Notes on designing a minibinder against IalB

The target is the invasion associated locus B (IalB) protein from Alphaproteobacteria, possibly a single domain of it.

Target sequence: MRHFTYTFTLLSALLLSWTAEAAGFEFLGPQGDWDVFADKKSNASVCYIASVPSKASHTDKRGDIYVLVTIRKSEGLKDVVSFHQGYPLDKSKDVQVTIGSANFKLFASGETAWTYETKDDQRLVKMMKAGATMNAVGISTRGTKTTDTYSLKGISAAYAAMRNACS

Starting binder, 81 residues: MSKLEKVEEELEEMMEEALEEAEELEDEEDYEELEDEAYERFHELVKGFSEPERMRLHVLFVVYMAELIYYRRKKIKKKSQ

Here is the predicted structure of the unmutated complex.
């Protein structure tokens, strides 16, 4: 079974068991459907929260699927939202992200979608914290359309924990 | 040093080189090419690892990619004005 739940759970369990070792990031626990990570070095400088879709299409033909919100303490980077689609995205097509009536266009880079401007990250995080579910629609280099639904349950607590870890 | 630790160091070096190169780029197409190369090299680096190990490397790679995208946005924003 290649479902994202096993993969994400295994990564989380490994981080909890060996907090000093995994990928340079410490797992700080789940908050609802979102997981919190921080840089293990002194002066935690990079932190992120992650979630996997509660519903996704074409999963038997995709790699790992997840969304990240990342911050850096020491850089001008504020909240950075990225969607990892698990397949090569058509660079001529935007990934469409919706939360309720709010809509966002994200540009494709490899297998990942990113907002066009920093202010779009700020707007997207604001809507994520206010919403219940989020949809991401991408188009592969082969023309396949994918639709993924994310739960936003717990994201406000996860976001606060992320910000606190990198403050 | 374990095989995973060596690959984590190689990934870090690769991304640091990409970040240095990004400082000199001007056009969106050049940033896209640099990013495509990074994804391709990452794919090669994780071959042969277990699924948990690939996930660890994948998360690290995405965190570094966020830094690369920061440079792209600064340069592209300047040009869009």
């Amino acid at each position: 079974m290649r479902h994202f739940t096993y993969t994400f759970t295994l990564l989380s369990a490994l981080l909890l068991s060996w907090t000093a070792e995994a990928a340079g990031f410490e797992f700080l626990g789940p908050q609802g459907d979102w997981d919190v990570f921080a840089d293990k070095k002194s002066n935690a400088s990079v932190c992120y929260i992650a979630s996997v879709p509660s519903k996704a299409s074409h999963t038997d033909k995709r790699g790992d699927i997840y969304v990240l919100v990342t911050i850096r303490k020491s850089e001008g980077l504020k909240d950075v939202v990225s969607f990892h689609q698990g397949y090569p995205l058509d660079k001529s097509k935007d990934v469409q992200v919706t939360i309720g009536s709010a809509n966002f266009k994200l540009f494709a880079s490899g297998e990942t979608a990113w907002t066009y401007e920093t202010k779009d990250d700020q707007r997207l995080v604001k809507m994520m914290k206010a919403g219940a579910t989020m949809n991401a629609v991408g188009i592969s280099t082969r023309g396949t359309k994918t639709t993924d639904t994310y739960s936003l349950k717990g994201i406000s607590a996860a976001y606060a924990a992320m910000r606190n870890a990198c403050s | 040093m374990s095989k995973l630790e060596k690959v984590e160091e190689e990934l870090e070096e690769m991304m640091e080189e990409a970040l240095e190169e990004a400082e000199e780029l001007e056009d969106e197409e050049d940033y896209e090419e640099l990013e495509d190369e990074a994804y391709e090299r990452f794919h090669e680096l994780v071959k042969g690892f277990s699924e948990p190990e690939r996930m660890r490397l994948h998360v690290l790679f995405v965190v570094y990619m966020a830094e690369l995208i920061y440079y792209r946005r600064k340069k592209i924003k300047k040009k869009s004005q």

The structures and the verdicts on binding below are all computed predictions of interface quality, and no experiment stands behind them.

The first variant carried Y39E, in the second helix of the binder. In the parent, here the starting design, Tyr39 packed on the target's Ser109 and Gly110 and hydrogen-bonded to Thr112 and to the backbone of Ser109. The variant scored level with the parent, which was kept. Glu39 made only slight contact with those three target residues, and the binder's Glu35 lost its hydrogen bond to Ser109. Small gains elsewhere, such as His58 packing on the target's Tyr66, may have offset the loss.

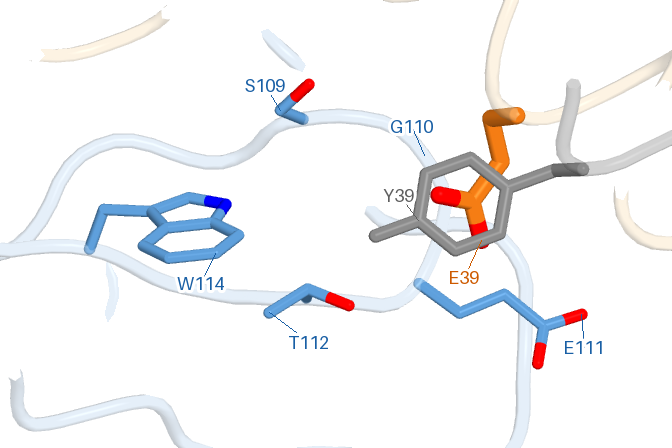
Close-up of Y39E, with the old side chain in gray, the new one in orange and the target's Ser109, Gly110, Glu111, Thr112 and Trp114 in blue. Each close-up shows one of several predicted models, with close polar atoms joined by dashes; some don't hold up in repeat predictions, and the text doesn't count them.

Next came R56M + H58V + R72N, all in the third helix. Arg56 had packed on the target's Ala22 and Ala23, His58 on its His84, and Arg72 on its Phe107. The variant was inferior by the score, and the parent stayed. Met56 now packed on Ala20 and Ala23 and Val58 on Tyr66, but Asn72 had no steady contact with the target. Losing the contact with Phe107 may have contributed, though three mutations made together cannot be told apart.

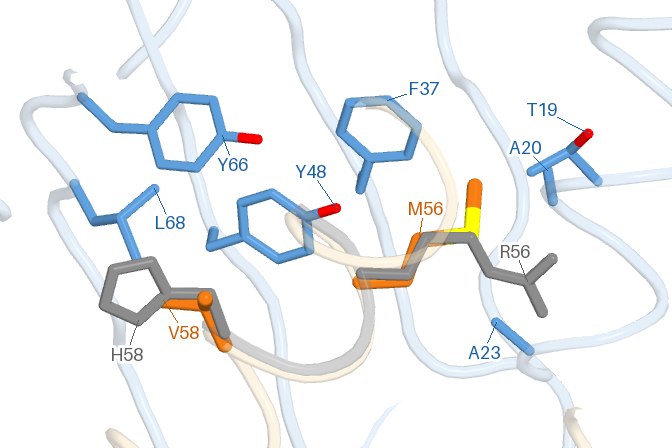
Close-up of R56M and H58V, with the old binder laid onto the new pose, beside the target's Thr19, Ala20, Ala23, Phe37, Tyr48, Tyr66 and Leu68.

L60F enlarged a side chain in the third helix. Leu60 had only brushed the target's Ala23 and Phe25. No real difference in score followed, and the parent was retained. Phe60 touched the same two residues just as lightly, so the added aromatic bulk apparently found little new surface to cover.

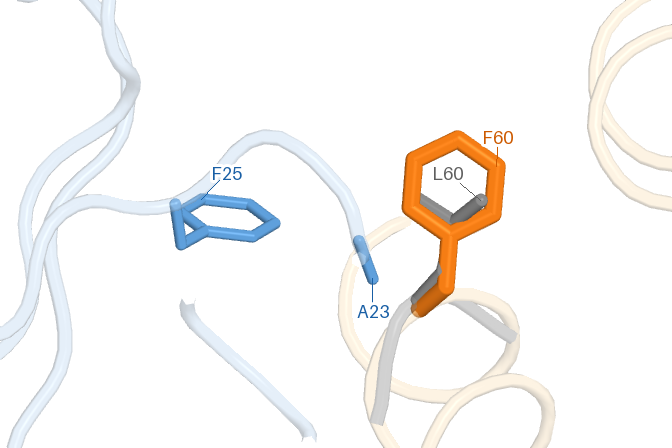
Close-up of L60F with the target's Ala23 and Phe25.

The following variant was I69S. Ile69, further along the third helix, packed on two aromatic residues of the target, Phe107 and Trp114. This mutation was computed to be unfavorable, and the parent was left unchanged. Ser69 still packed on Trp114 but no longer on Phe107. The likely reason is that a small, polar serine offers less greasy surface to an aromatic patch than isoleucine does.

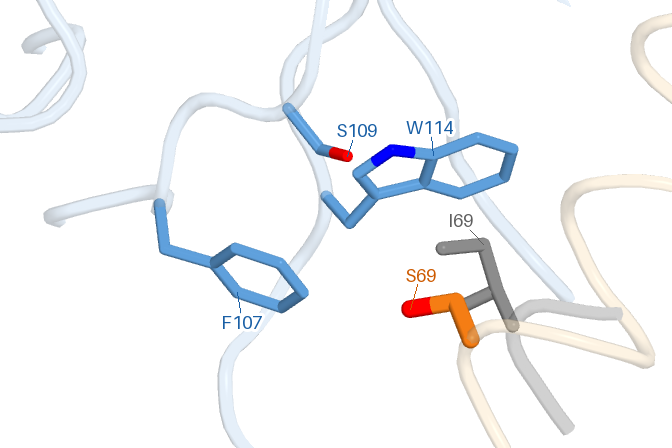
Close-up of I69S with the target's Phe107, Ser109 and Trp114.

With E67K, a charge in the third helix was reversed. Glu67 had packed on the target's Arg72 and formed a salt bridge with it. The variant scored below the parent, which remained the reference. Lys67 turned to the target's Glu75 instead, packing on it and forming a salt bridge there. One salt bridge had thus been exchanged for another; a plausible cost is that the new positive charge lay in the neighborhood of Arg72, also positive.

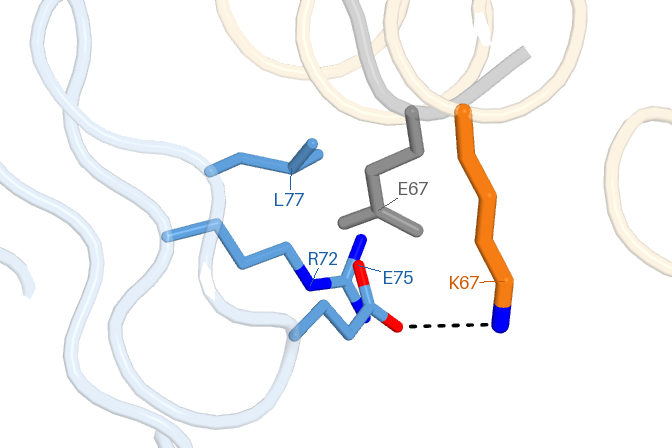
Close-up of E67K with the target's Arg72, Glu75 and Leu77.

R73Y tested another charged position near the end of the third helix. Arg73 hydrogen-bonded to the target's Thr115, through both its side chain and its backbone, and formed a salt bridge with Asp121. The variant was inferior by the score and was not carried forward. Tyr73 packed on Phe107 and Tyr116, but the listed polar contacts were gone. Tyrosine has no positive charge to pair with Asp121, which probably outweighed the aromatic contacts it gained.

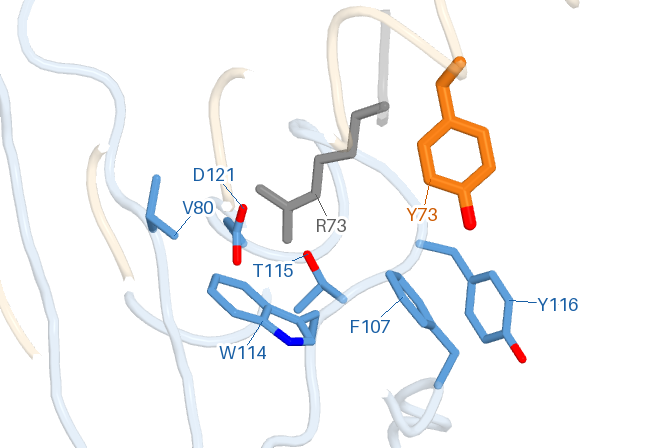
Close-up of R73Y with the target's Val80, Phe107, Trp114, Thr115, Tyr116 and Asp121.

M65A shortened a side chain in the third helix that packed on the target's Trp114. The score hardly moved, and the parent held its place. Ala65 still packed on Trp114. Elsewhere, Tyr39 lost its hydrogen bond to the backbone of Ser109, while Arg54 gained a salt bridge with the target's Asp64. The smaller hydrophobic residue seems to have been enough here.

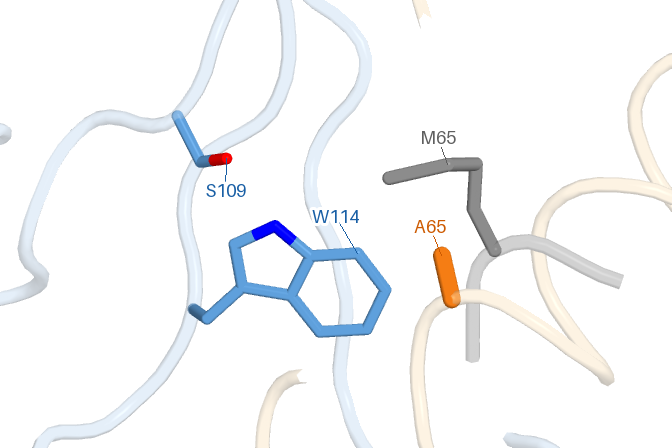
Close-up of M65A with the target's Ser109 and Trp114.

In the second helix, E32R replaced a negative side chain with a positive one. Glu32 had made only glancing contact with the target's Lys91. This too came out about even, and the parent was kept. Arg32 lay just as loosely against Lys91. With so little contact before or after, the charge at this position probably had little to act on.

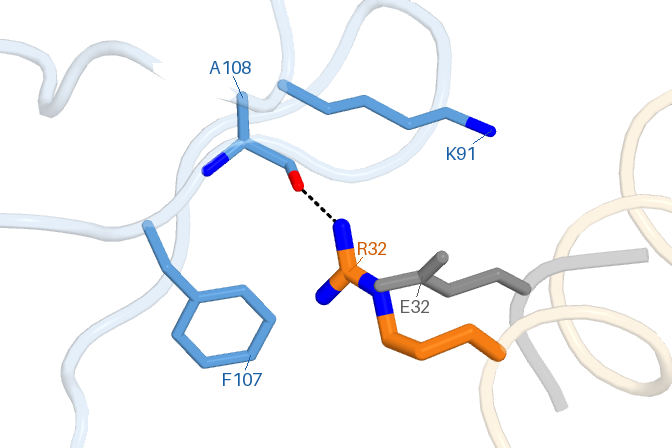
Close-up of E32R with the target's Lys91, Phe107 and Ala108.

Position 67 was then revisited with E67A, which removed the charge altogether. As before, Glu67 in the parent packed on and paired with the target's Arg72. The variant was computed to be far more favorable, and it became the new parent. Ala67 packed on both Arg72 and Glu75, and the whole binder shifted its pose, with His58 and Val59 now packing on Tyr66 and Tyr39 on Glu111. A small neutral side chain may suit a spot between a positive and a negative residue, where either charge has a like-charged neighbor. The shift in pose means that the gain need not have come from position 67 alone.

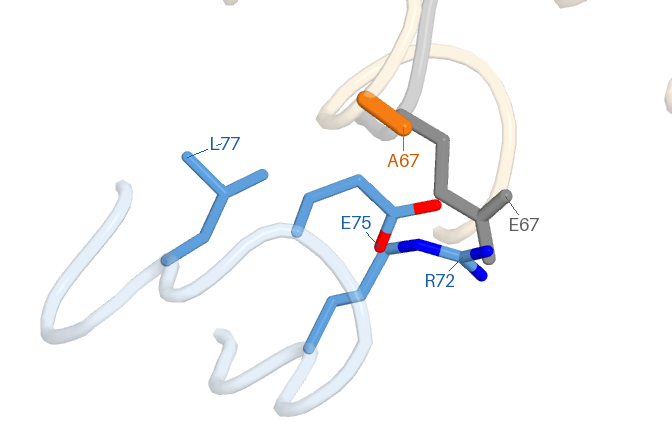
Close-up of E67A with the target's Arg72, Glu75 and Leu77.

On this new parent, H58N was tried. In the shifted pose, His58 packed on the target's Tyr66 and His84 and hydrogen-bonded to His84. The variant scored above the parent and replaced it. Asn58 kept the packing and the bond to His84, and added hydrogen bonds to Tyr66 from both its side chain and its backbone. Asparagine's compact polar side chain probably suited these two polar-edged rings.

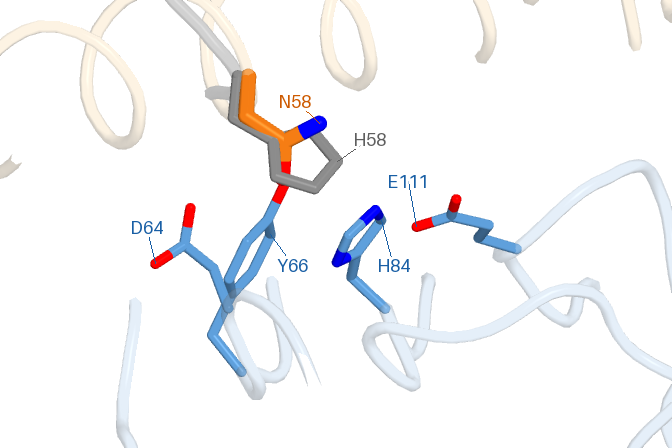
Close-up of H58N with the target's Asp64, Tyr66, His84 and Glu111.

M55T came next, near the start of the third helix. Met55 packed on the target's Asp64 and Tyr66. The variant was neither superior nor inferior to any real degree, so the parent stayed. Thr55 hydrogen-bonded to Asp64 and packed on it, but gave up Tyr66. A polar contact gained and a hydrophobic one lost may simply have balanced.

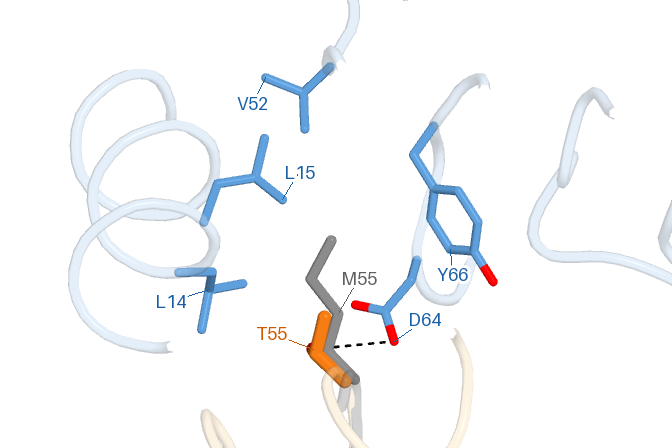
Close-up of M55T with the target's Leu14, Leu15, Val52, Asp64 and Tyr66.

Three mutations in the third helix were then combined: E51T + V63Q + A66Y. Glu51 sat close to the target's Asp64, a pairing of like charges; Val63 packed on Tyr48 and Thr70, and Ala66 on Val80 and Trp114. The variant scored far below the parent, which was retained. Thr51 eased the like-charge contact, Gln63 packed on Val46 instead, and Tyr66 of the binder kept its predecessor's contacts. Asn58 lost its backbone hydrogen bond to the target's Tyr66 and its packing on His84. A polar Gln63 or a bulky Tyr66 within a packed surface could be to blame, but the variant does not separate them.

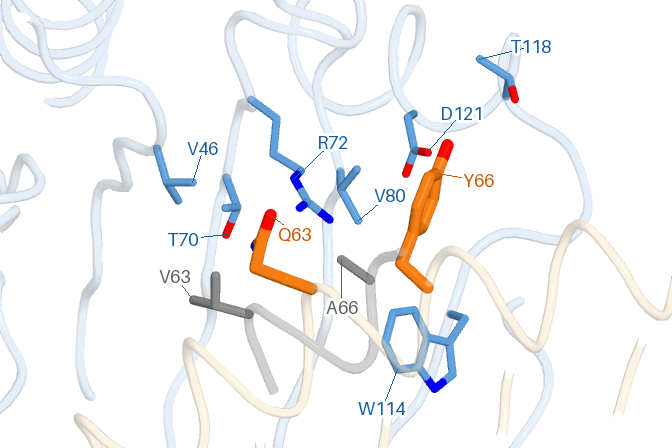
Close-up of V63Q and A66Y with the target's Val46, Thr70, Arg72, Val80, Trp114, Thr118 and Asp121.

The next variant, L4F + L19I + I76R, changed two positions in the first helix and one near the end of the third. Leu4 and Ile76 had no steady contact with the target, and Leu19 only grazed Glu75. The variant was superior by the score and became the parent. Phe4 packed on the target's Trp18 and Ala23, and Arg76 hydrogen-bonded to the backbone of Tyr116, while Ile19 still touched the target only lightly. Lys77 lost a salt bridge with Glu117. The new contacts of Phe4 and Arg76 are the likeliest source of the gain, though its division among the three mutations is unknown.

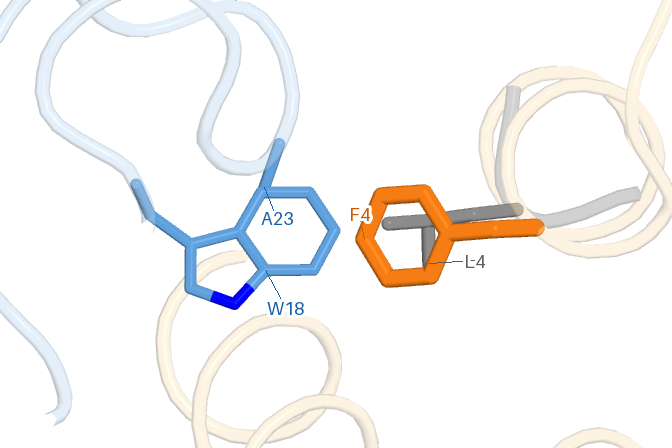
Close-up of L4F with the target's Trp18 and Ala23.

Y70R put a positive charge in the third helix where Tyr70 packed on the target's Glu75 and Leu77. The variant was computed to be strongly unfavorable, and the parent was kept. Arg70 packed on the same two residues, so the local contacts do not explain so large a drop. Losses appeared elsewhere, including Arg76's hydrogen bond to the backbone of Tyr116. Exchanging an aromatic ring for a charged chain beside Leu77 may be part of the cause.

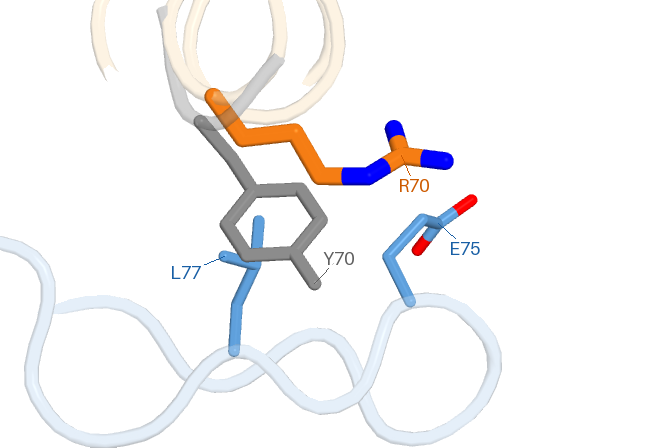
Close-up of Y70R with the target's Glu75 and Leu77.

S50P + M55T + R56V changed the loop before the third helix and the helix's first turns. Ser50 had no steady contact; Met55 packed on the target's Leu14, Asp64 and Tyr66; Arg56 packed on Leu14, Trp18 and Ala22 and hydrogen-bonded to the backbone of Leu14. The score stayed about where it was, and so did the parent. Pro50 also lacked steady contact, Thr55 packed on Leu16 and bonded to Asp64, and Val56 packed on Thr19 and Ala20. New packing by Phe4 and Glu53 on Thr19 may have helped make up for the lost arginine contacts.

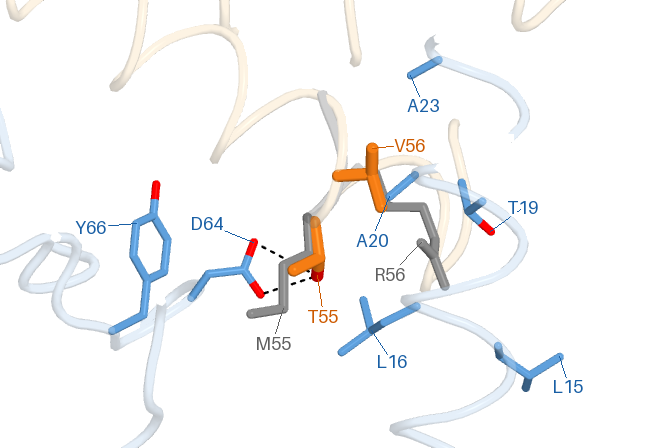
Close-up of R56V and M55T with the target's Leu15, Leu16, Thr19, Ala20, Ala23, Asp64 and Tyr66.

M55T was also tried alone on this parent, where Met55 had the same three contacts. Once more the two were nearly equal, and the parent was not replaced. Thr55 hydrogen-bonded to Asp64 and packed on it, but lost Leu14 and Tyr66. As on the earlier parent, a polar contact seems to have stood in for hydrophobic ones.

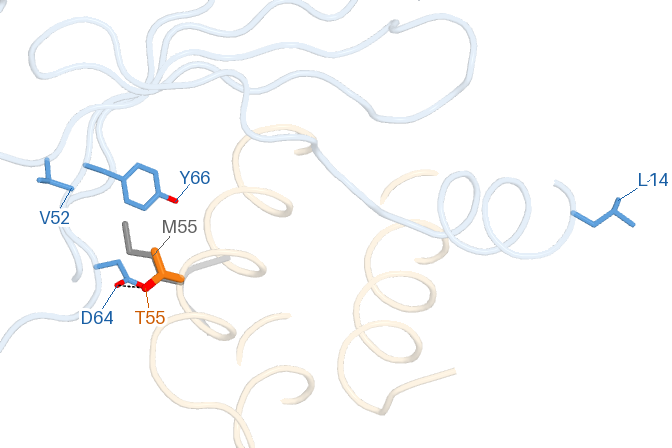
Close-up of M55T with the target's Leu14, Val52, Asp64 and Tyr66.

H43K addressed the second helix, where His43 hydrogen-bonded to the target's Glu111. The variant matched the parent closely, and the parent stood. Lys43 had no steady contact with the target, but Tyr39 picked up a hydrogen bond to Glu111 while losing the one to Thr112. That exchange may explain why so little changed.

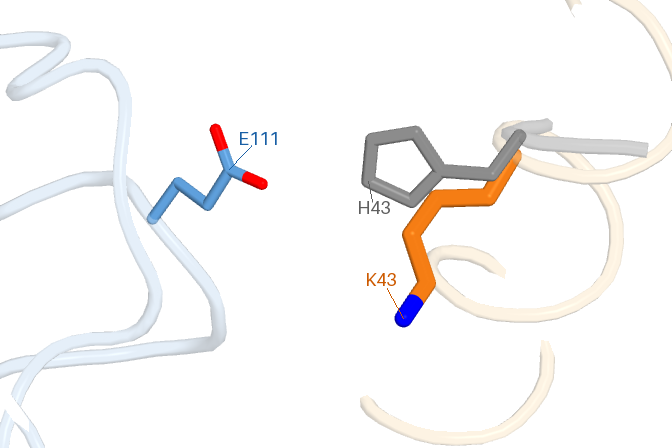
Close-up of H43K with the target's Glu111.

The best design overall was therefore the parent reached with L4F + L19I + I76R, which also carried E67A and H58N. It was predicted to be far superior to the starting design, with a confident interface.

Best design: MSKFEKVEEELEEMMEEAIEEAEELEDEEDYEELEDEAYERFHELVKGFSEPERMRLNVLFVVYMAALIYYRRKKRKKKSQ

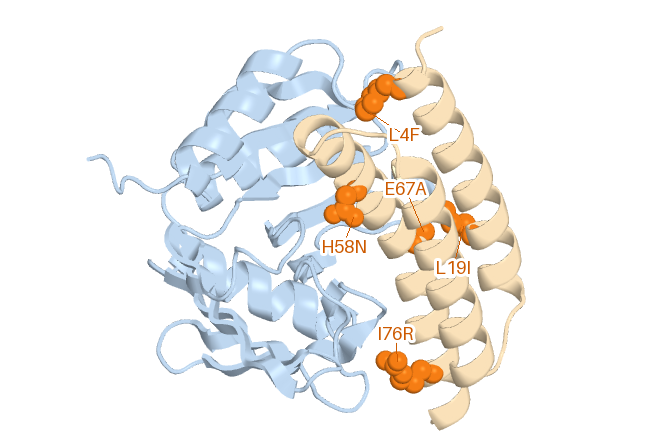
The whole complex, with the target in pale blue, the binder in pale orange and the side chains that differ from the start as orange spheres.

What this target wants, as far as the predictions go, is a third helix that carries most of the interface. They favor a hydrophobic residue at 69, against the target's Phe107 and Trp114, and an aromatic one at 70, beside Glu75 and Leu77; serine at 69 and arginine at 70 both scored lower. At 73 they favor arginine, which can pair with Asp121, over tyrosine. At 67, between Arg72 and Glu75, small and neutral alanine scored above both glutamate and lysine, so a salt bridge is not automatically a gain. At 58, asparagine was preferred to histidine beside Tyr66 and His84; valine there appeared only in a poorer combination.

Some advice must stay tentative. Phenylalanine at 4 and arginine at 76 look useful, but were tested only together and with L19I. Keeping Val63 and Ala66 is prudent, since changing both along with Glu51 was costly, yet no single culprit was identified. Other positions looked tolerant: 55 accepted methionine or threonine, 65 methionine or alanine, and 60 leucine or phenylalanine, while 32, 39 and 43 in the second helix each took a change of charge or polarity with little effect. The predictions thus favor spending effort first on the third helix, matching greasy side chains to the aromatic patch and keeping charge for places where a partner is near and no like charge crowds it.